The target is the LexA repressor DNA-binding domain-containing protein from Achromobacter.

Target sequence: MAHAAQHQAPAAAPKRSTLPLTRRQHEILAFIEMSIKLCGIPPSRVEIAEAFGFRSPNAAEDHLKALHRKGAIDLVPGIARGIRLPSPPSPMWKQP

Starting minibinder sequence: MSSSYDREFKSIIAKISKKGIGDSALYYWFKRLPEEDKKKVVDLLLRLLNSKEKSDEEIEKEFERLYKKAKISAFALKLLRKMVIEYLRSQ

Backbone model:
């Protein structure tokens, strides 16, 4: 177990993506940030889909997974509003 | 391309959100509204921003009236309401 860090749940895949967020990803992140700031809770997948005109909550989930892969948010499985902002945010995902 | 209401809404949101361009999510939702509903939203926001004496309860009633009349997203209106109240109290 001397190499437990290599065997731990931290992303064994490459480090967080170094690619900047797309325009759409910035928009969704801003919506999440605004929801938390103003309401004290993150939006649901349904609310995101409605705000962005996505076909379904599953489409919103796909966008959230992409944001998670880039380190812009944390996701809590099995919880409808299971979205957290990392603290502190990664500088890479703040680029346009 | 975009209606005059789209530009007006974007300008209003940039002013009241204190985040500038970064609040495009509400703009994207707004762009999808029918023109009649766009007008109702912009007219309400301009009235509220031009009247500093309204209570939070009066502002809430105005948004509830808009929600019932326009049948638009409750969550988007909730965010707008909170942004307006926060802005007016910071003045």
């Amino acid at each position: 177990m001397a190499h437990a860090a290599q065997h731990q749940a931290p992303a064994a895949a490459p480090k967080r993506s170094t690619l900047p967020l797309t325009r759409r990803q910035h928009e969704i992140l801003a919506f999440i940030e605004m929801s938390i700031k103003l309401c004290g809770i993150p939006p649901s997948r349904v609310e995101i889909a409605e705000a962005f005109g996505f076909r379904s909550p599953n489409a919103a989930e796909d966008h959230l997974k992409a944001l998670h892969r880039k380190g812009a948010i944390d996701l809590v499985p099995g919880i409808a509003r299971g979205i957290r902002l990392p603290s502190p945010p990664s500088p890479m995902w703040k680029q346009p | 391309m975009s209606s005059s209401y789209d530009r007006e809404f974007k300008s209003i949101i940039a002013k009241i959100s204190k985040k500038g361009i970064g609040d495009s999510a509400l703009y994207y939702w707004f762009k999808r509204l029918p023109e009649e509903d766009k007008k109702k939203v912009v007219d309400l926001l301009l009235r509220l921003l031009n009247s500093k004496e309204k209570s939070d309860e009066e502002i809430e009633k105005e948004f509830e009236r808009l929600y019932k009349k326009a049948k638009i997203s409750a969550f988007a209106l909730k965010l707008l309401r909170k942004m307006v109240i926060e802005y007016l109290r910071s003045q």

All structures and effects on binding described here come from computational prediction, not from laboratory measurement.

## Mutant 1: A25G

A25G raises predicted affinity. In the binder's second helix, Ala25 rests against the target's Phe31, whereas glycine only grazes that ring and nearby Glu27, Ala30, Met34 and Phe52. The binder's Leu26 now also reaches Phe31, so removing the methyl group may let the helix settle more closely. This mutant becomes the current lead.

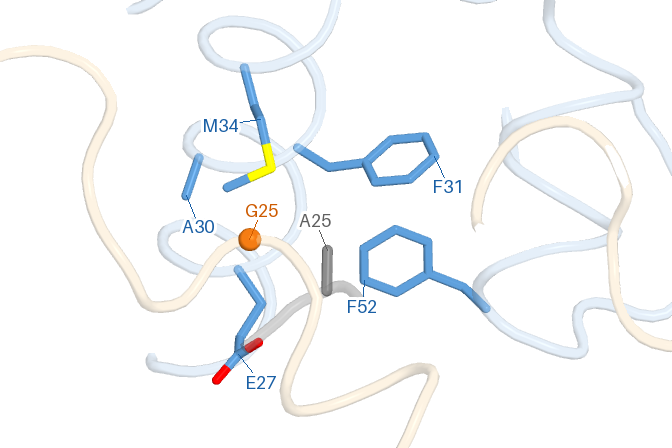
A25G beside the target's Glu27, Ala30, Phe31, Met34 and Phe52, with the old side chain gray, the new one orange and target residues blue. Here and below, any dashes link polar atoms that lie close in one sampled model; the text counts only contacts that most of the models share.

## Mutant 2: K82Q

With K82Q, predicted binding drops. Lys82, in the binder's fifth helix, lies against the target's Leu38 and Cys39, but glutamine keeps only Leu38. The long hydrocarbon stem of lysine probably supplies useful packing in this pose, and it is retained.

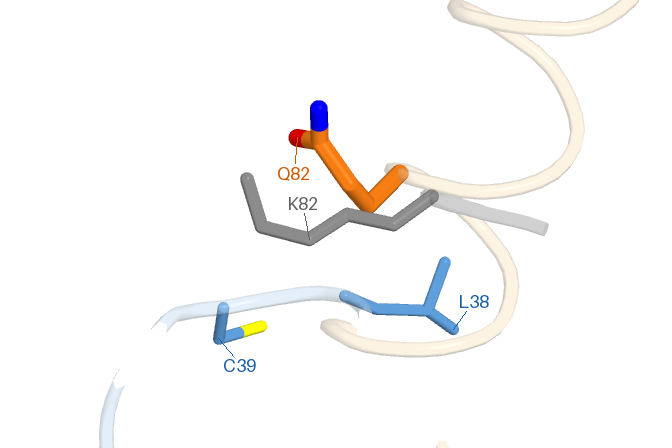
K82Q with the target's Leu38 and Cys39.

## Mutant 3: S24I+Y28S+L79V

Relative to the current lead, S24I+Y28S+L79V makes a far poorer predicted binder. In the lead, the binder's Ser24 brushes the target's Ala30, Tyr28 lies against Arg24, Glu27 and Phe52, and Leu79 covers Phe31, Met34, Ser35 and Leu38. The mutant has no reliable bound structure, so the loss cannot be traced to one replacement. None is kept.

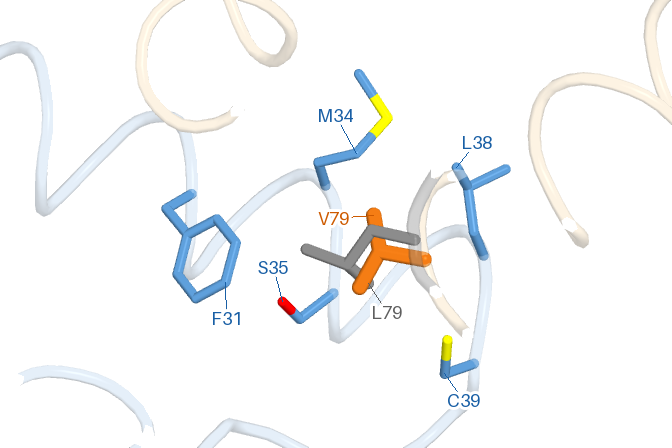
L79V with the target's Phe31, Met34, Ser35, Leu38 and Cys39.

## Mutant 4: G25A+R32Q

The binder with G25A+R32Q is predicted to fall far short of the current lead. It restores the methyl group near the target's Phe31 and shortens the binder's Arg32, which had leaned on the target's Phe52. Either could contribute, but no dependable placement emerges to show how, and both are discarded.

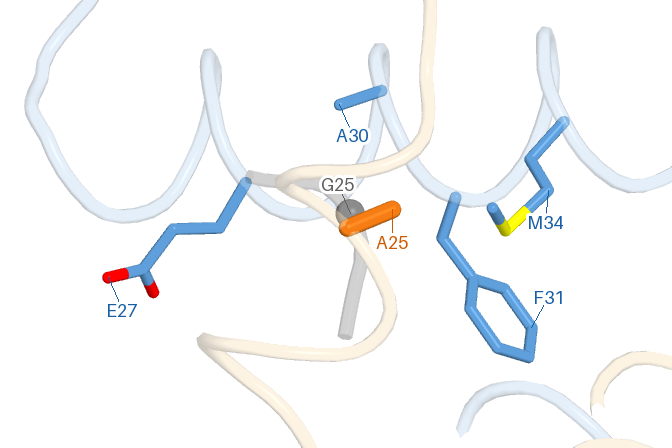
G25A with the target's Glu27, Ala30, Phe31 and Met34.

## Mutant 5: F75Q

The model suggests that F75Q leaves affinity much lower than before. Phe75, in the binder's fifth helix, nestles among the target's Phe31, Ser35, Pro43 and Glu47. With glutamine, the complex cannot be modelled convincingly. A polar amide is probably a poor substitute against an aromatic ring and a proline, and phenylalanine stays.

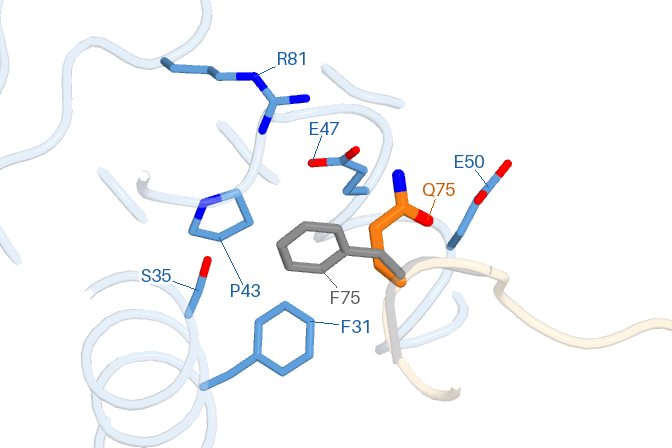
F75Q laid onto the earlier design's pose, with the target's Phe31, Ser35, Pro43 and Glu47.

## Mutant 6: G25A+Y27K+K31E

Once it carries G25A+Y27K+K31E, the binder is expected to hold the target far more loosely. Alanine again fills the position facing the target's Phe31, while the binder's Tyr27 and Lys31 have no steady target contacts to lose. Altered charge or helix stability might add to the cost, but without a trustworthy pose the cause stays open. The current lead stands.

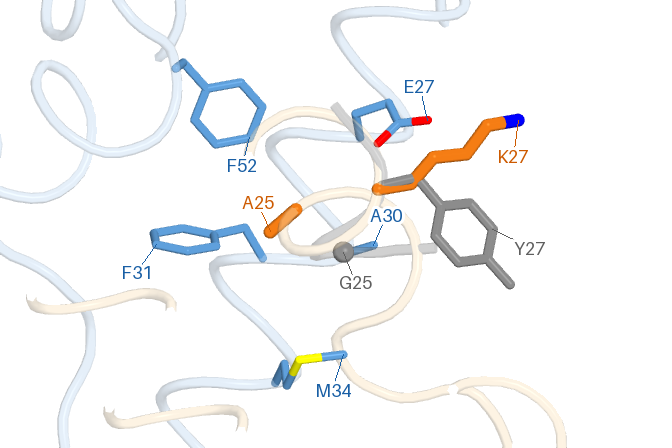
G25A and Y27K laid onto the earlier design's pose, with the target's Glu27, Ala30, Phe31, Met34 and Phe52.

## Mutant 7: F75L

F75L leaves predicted affinity about level. Leucine gives up the contact that the binder's Phe75 makes with the target's Ser35, but keeps Phe31, Pro43 and Glu47. Taken with the glutamine result, this suggests that the site needs a sizeable hydrophobic group, though not necessarily an aromatic one. The current lead keeps Phe75.

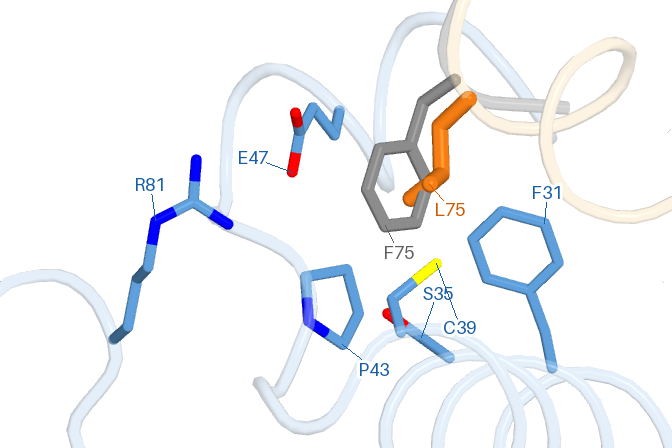
F75L with the target's Phe31, Ser35, Pro43 and Glu47.

## Mutant 8: S24E+A76L

With S24E+A76L, predicted binding rises sharply. The binder's Ala76 had no steady partner, and leucine there reaches the target's Phe31. The binder's Ser24 only skimmed the target's Ala30, whereas glutamate lies against Glu27 despite their like charges.

The interface also shifts. The binder's Tyr28 forms a hydrogen bond to the target's Glu27, Arg32 one to the backbone of Glu50, and Trp29 a backbone-to-backbone bond with Ala51. Meanwhile, the binder's Ile21, Leu26 and Leu79 lose contact with the target's Leu38, Phe31 and Met34, respectively. New hydrophobic packing and hydrogen bonding plausibly outweigh these losses, though neither replacement can be credited alone. Both enter the current lead.

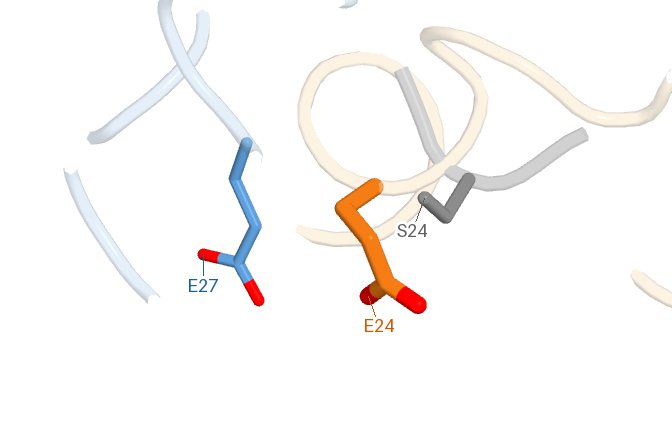
S24E with the target's Glu27, the old binder laid onto the new pose.

## Mutant 9: K19E+Y28S+M83I

Compared with the current lead, K19E+Y28S+M83I gives a better predicted binder. In a binder loop, Lys19 had no lasting contact, but glutamate forms a salt bridge with the target's Lys37 and lies against both it and Met34. Ser28 trades tyrosine's contacts with the target's Glu27 and Phe52 for a hydrogen bond to the Ala51 backbone. Ile83 touches the target's Leu38, as methionine did.

The binder's Ile21 also gains the target's His26 and Glu27, and Leu79 regains Met34. Charge pairing is a plausible source of the improvement, but the effects are not separated here. All three replacements are carried forward.

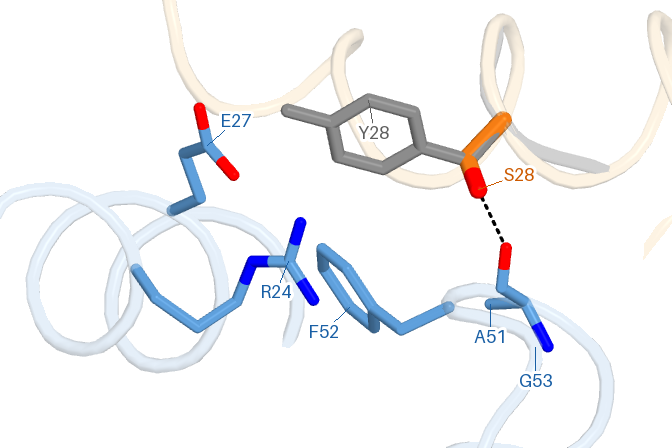
Y28S with the target's Arg24, Glu27, Ala51, Phe52 and Gly53.

## Mutant 10: L79V

The binder with L79V roughly matches the current lead in predicted affinity. Its Leu79 spans the target's Phe31, Met34, Ser35, Leu38 and Cys39, while the shorter valine reaches only Met34. The contacts do not explain why so much lost packing costs so little. Leucine remains.

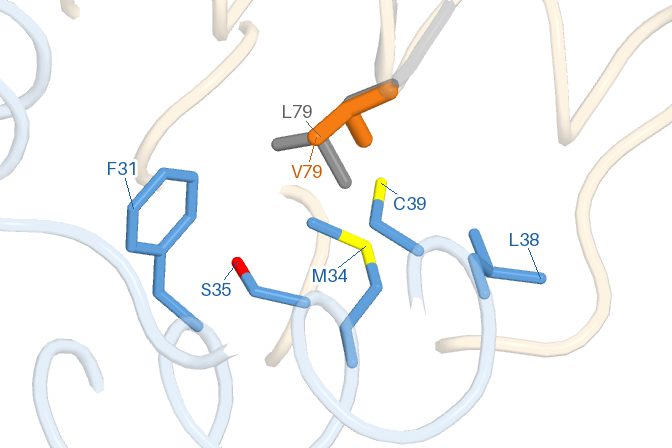
L79V with the target's Phe31, Met34, Ser35, Leu38 and Cys39.

## Mutant 11: G22Y

The model indicates that G22Y leaves affinity far lower. Gly22, in the binder's second helix, sits lightly against the target's Ala30, Phe31 and Met34, and tyrosine packs only on Ala30. Although the binder's Phe75 gains the target's Phe31, Glu19 loses its packing on Met34 and Lys37, and Ile21 loses Glu27. The bulky ring probably wedges this region away from the target, so glycine stays.

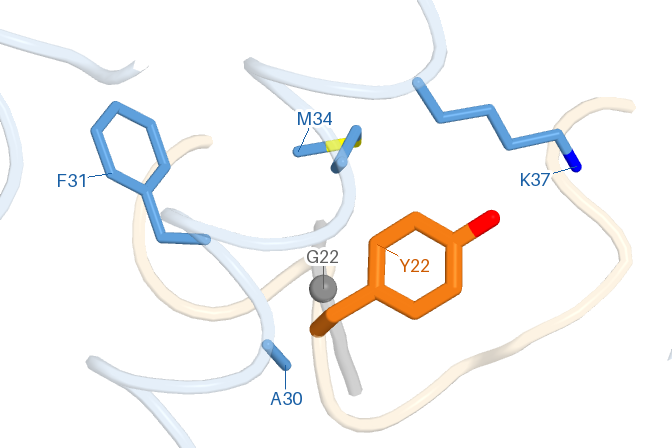
G22Y with the target's Ala30, Phe31, Met34 and Lys37.

## Mutant 12: E24I

With E24I in place, the binder is predicted to bind much more loosely. Isoleucine still packs against the target's Glu27 and removes the like-charge pairing, so the contacts do not account for the loss. A beta-branched, nonpolar residue may suit this helical position beside a charged group poorly. The binder keeps Glu24.

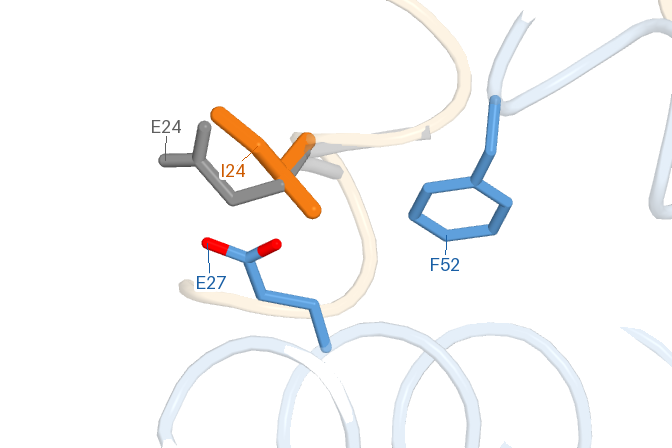
E24I with the target's Glu27 and Phe52.

## Mutant 13: I13L+I21L

I13L+I21L produces little change in predicted affinity. Position 13, in the binder's first helix, has no steady target contact with either residue. Leu21 keeps isoleucine's contacts with the target's His26 and Glu27 and adds Ala30, while the binder's Glu19 picks up Leu38. These conservative replacements appear to be tolerated, but are not taken forward.

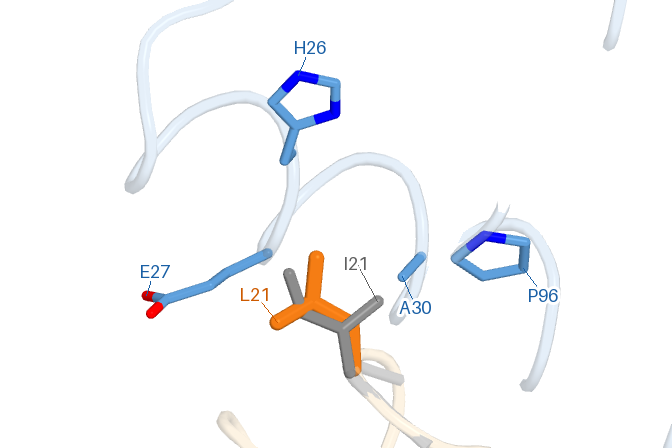
I21L with the target's His26, Glu27 and Ala30.

## Mutant 14: E24H+S73N+L76M

Given E24H+S73N+L76M, predicted binding falls. The binder's His24 exchanges a like-charge pairing for a hydrogen bond with the target's Glu27. Asn73 preserves serine's hydrogen bond to the target's Glu50, and Met76 preserves leucine's packing on Phe31 and Ala51. Nothing in these contacts explains the decline or singles out one replacement, and the current lead is unchanged.

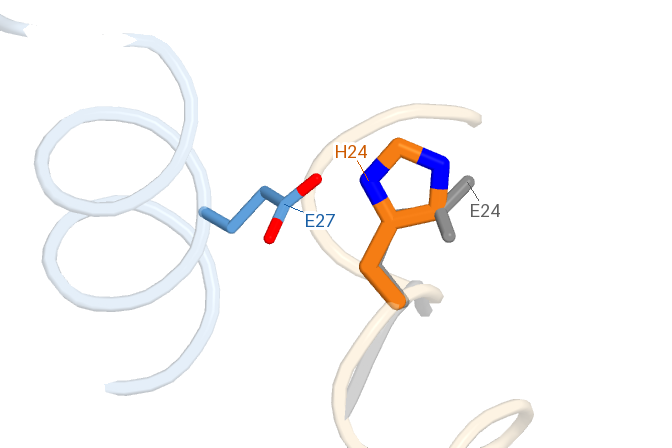
E24H with the target's Glu27.

## Mutant 15: E19I

Against the current lead, E19I makes a poorer predicted binder. Isoleucine still touches the target's Met34, but loses both the packing and the salt bridge with Lys37. This single replacement supports the inference that the binder's loop benefits from a negative charge facing that lysine. Glu19 is retained.

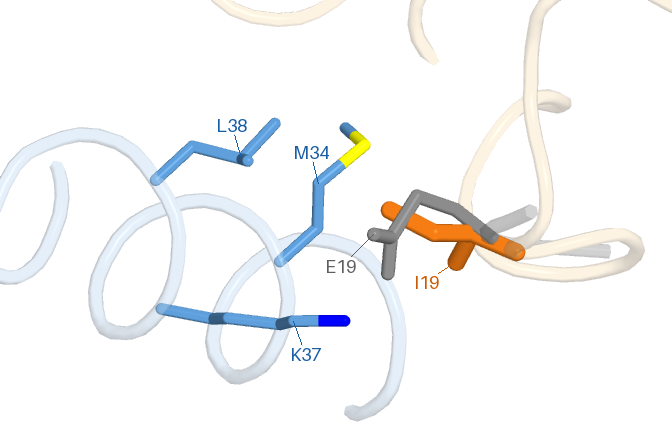
E19I with the target's Met34, Lys37 and Leu38.

## Mutant 16: L79V+K82Q

The binder with L79V+K82Q is expected to perform about as well as the current lead. Val79 keeps the target's Met34 and Cys39 but loses Phe31, Ser35 and Leu38, and the binder's Glu19 shifts its packing from Lys37 to Leu38. Gln82 touches the target's Leu38, as lysine does. Lys82 no longer reaches Cys39 in this lead, which may be why its replacement seems less costly than before. Neither change is kept.

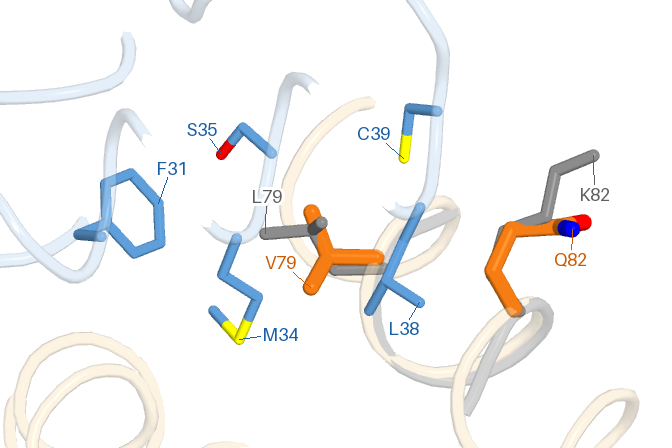
L79V and K82Q with the target's Phe31, Met34, Ser35, Leu38 and Cys39.

## Mutant 17: I83F

The model suggests that I83F leaves affinity much lower. The binder's Ile83 touches the target's Leu38, and phenylalanine extends to Met34 as well. However, the binder's Glu19 loses its packing on Met34 and Lys37, along with the salt bridge. The ring probably crowds out the loop, and isoleucine stays.

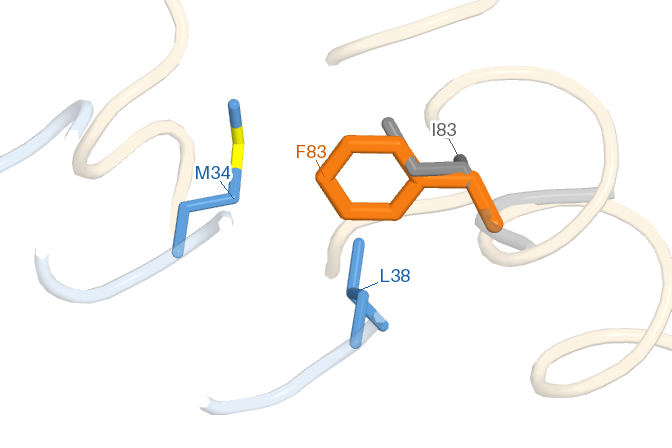
I83F with the target's Met34 and Leu38.

## The final design and what the target favors

The best design is mutant 9, which differs from the start by K19E+S24E+A25G+Y28S+A76L+M83I. It is predicted to bind far better than the starting design, with a confidently modelled interface.

Final sequence: MSSSYDREFKSIIAKISKEGIGDEGLYSWFKRLPEEDKKKVVDLLLRLLNSKEKSDEEIEKEFERLYKKAKISAFLLKLLRKIVIEYLRSQ

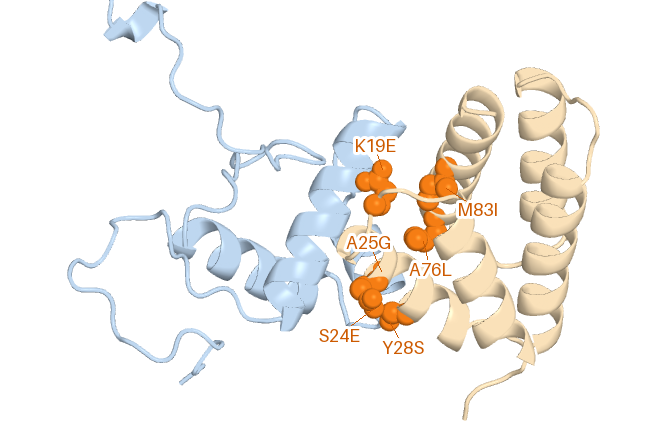
The final complex, with the target pale blue, the binder pale orange and side chains that differ from the start as orange spheres.

The predictions favor hydrophobic cover for the target's Phe31, Met34, Leu38 and Pro43, supplied largely by the binder's fifth helix. Binder position 75 suits phenylalanine or leucine, position 76 carries leucine in the best design, and position 79 accepts leucine or valine. At position 83, isoleucine fares much better than phenylalanine. In the second helix, glycine is favored at positions 22 and 25, apparently because it allows close approach to the target.

Around this core, the predictions favor glutamate at binder position 19, opposite the target's Lys37, and at position 24, despite the nearby target Glu27. The best design also holds the target's Glu50 and Ala51 through hydrogen bonds from Ser28, Arg32, Ser73 and the Trp29 backbone, although their separate contributions are untested. The replacements to avoid are glutamine at binder position 75, isoleucine at 19 or 24, and aromatic bulk at 22 or 83, where it appears to disturb the contacts of Glu19.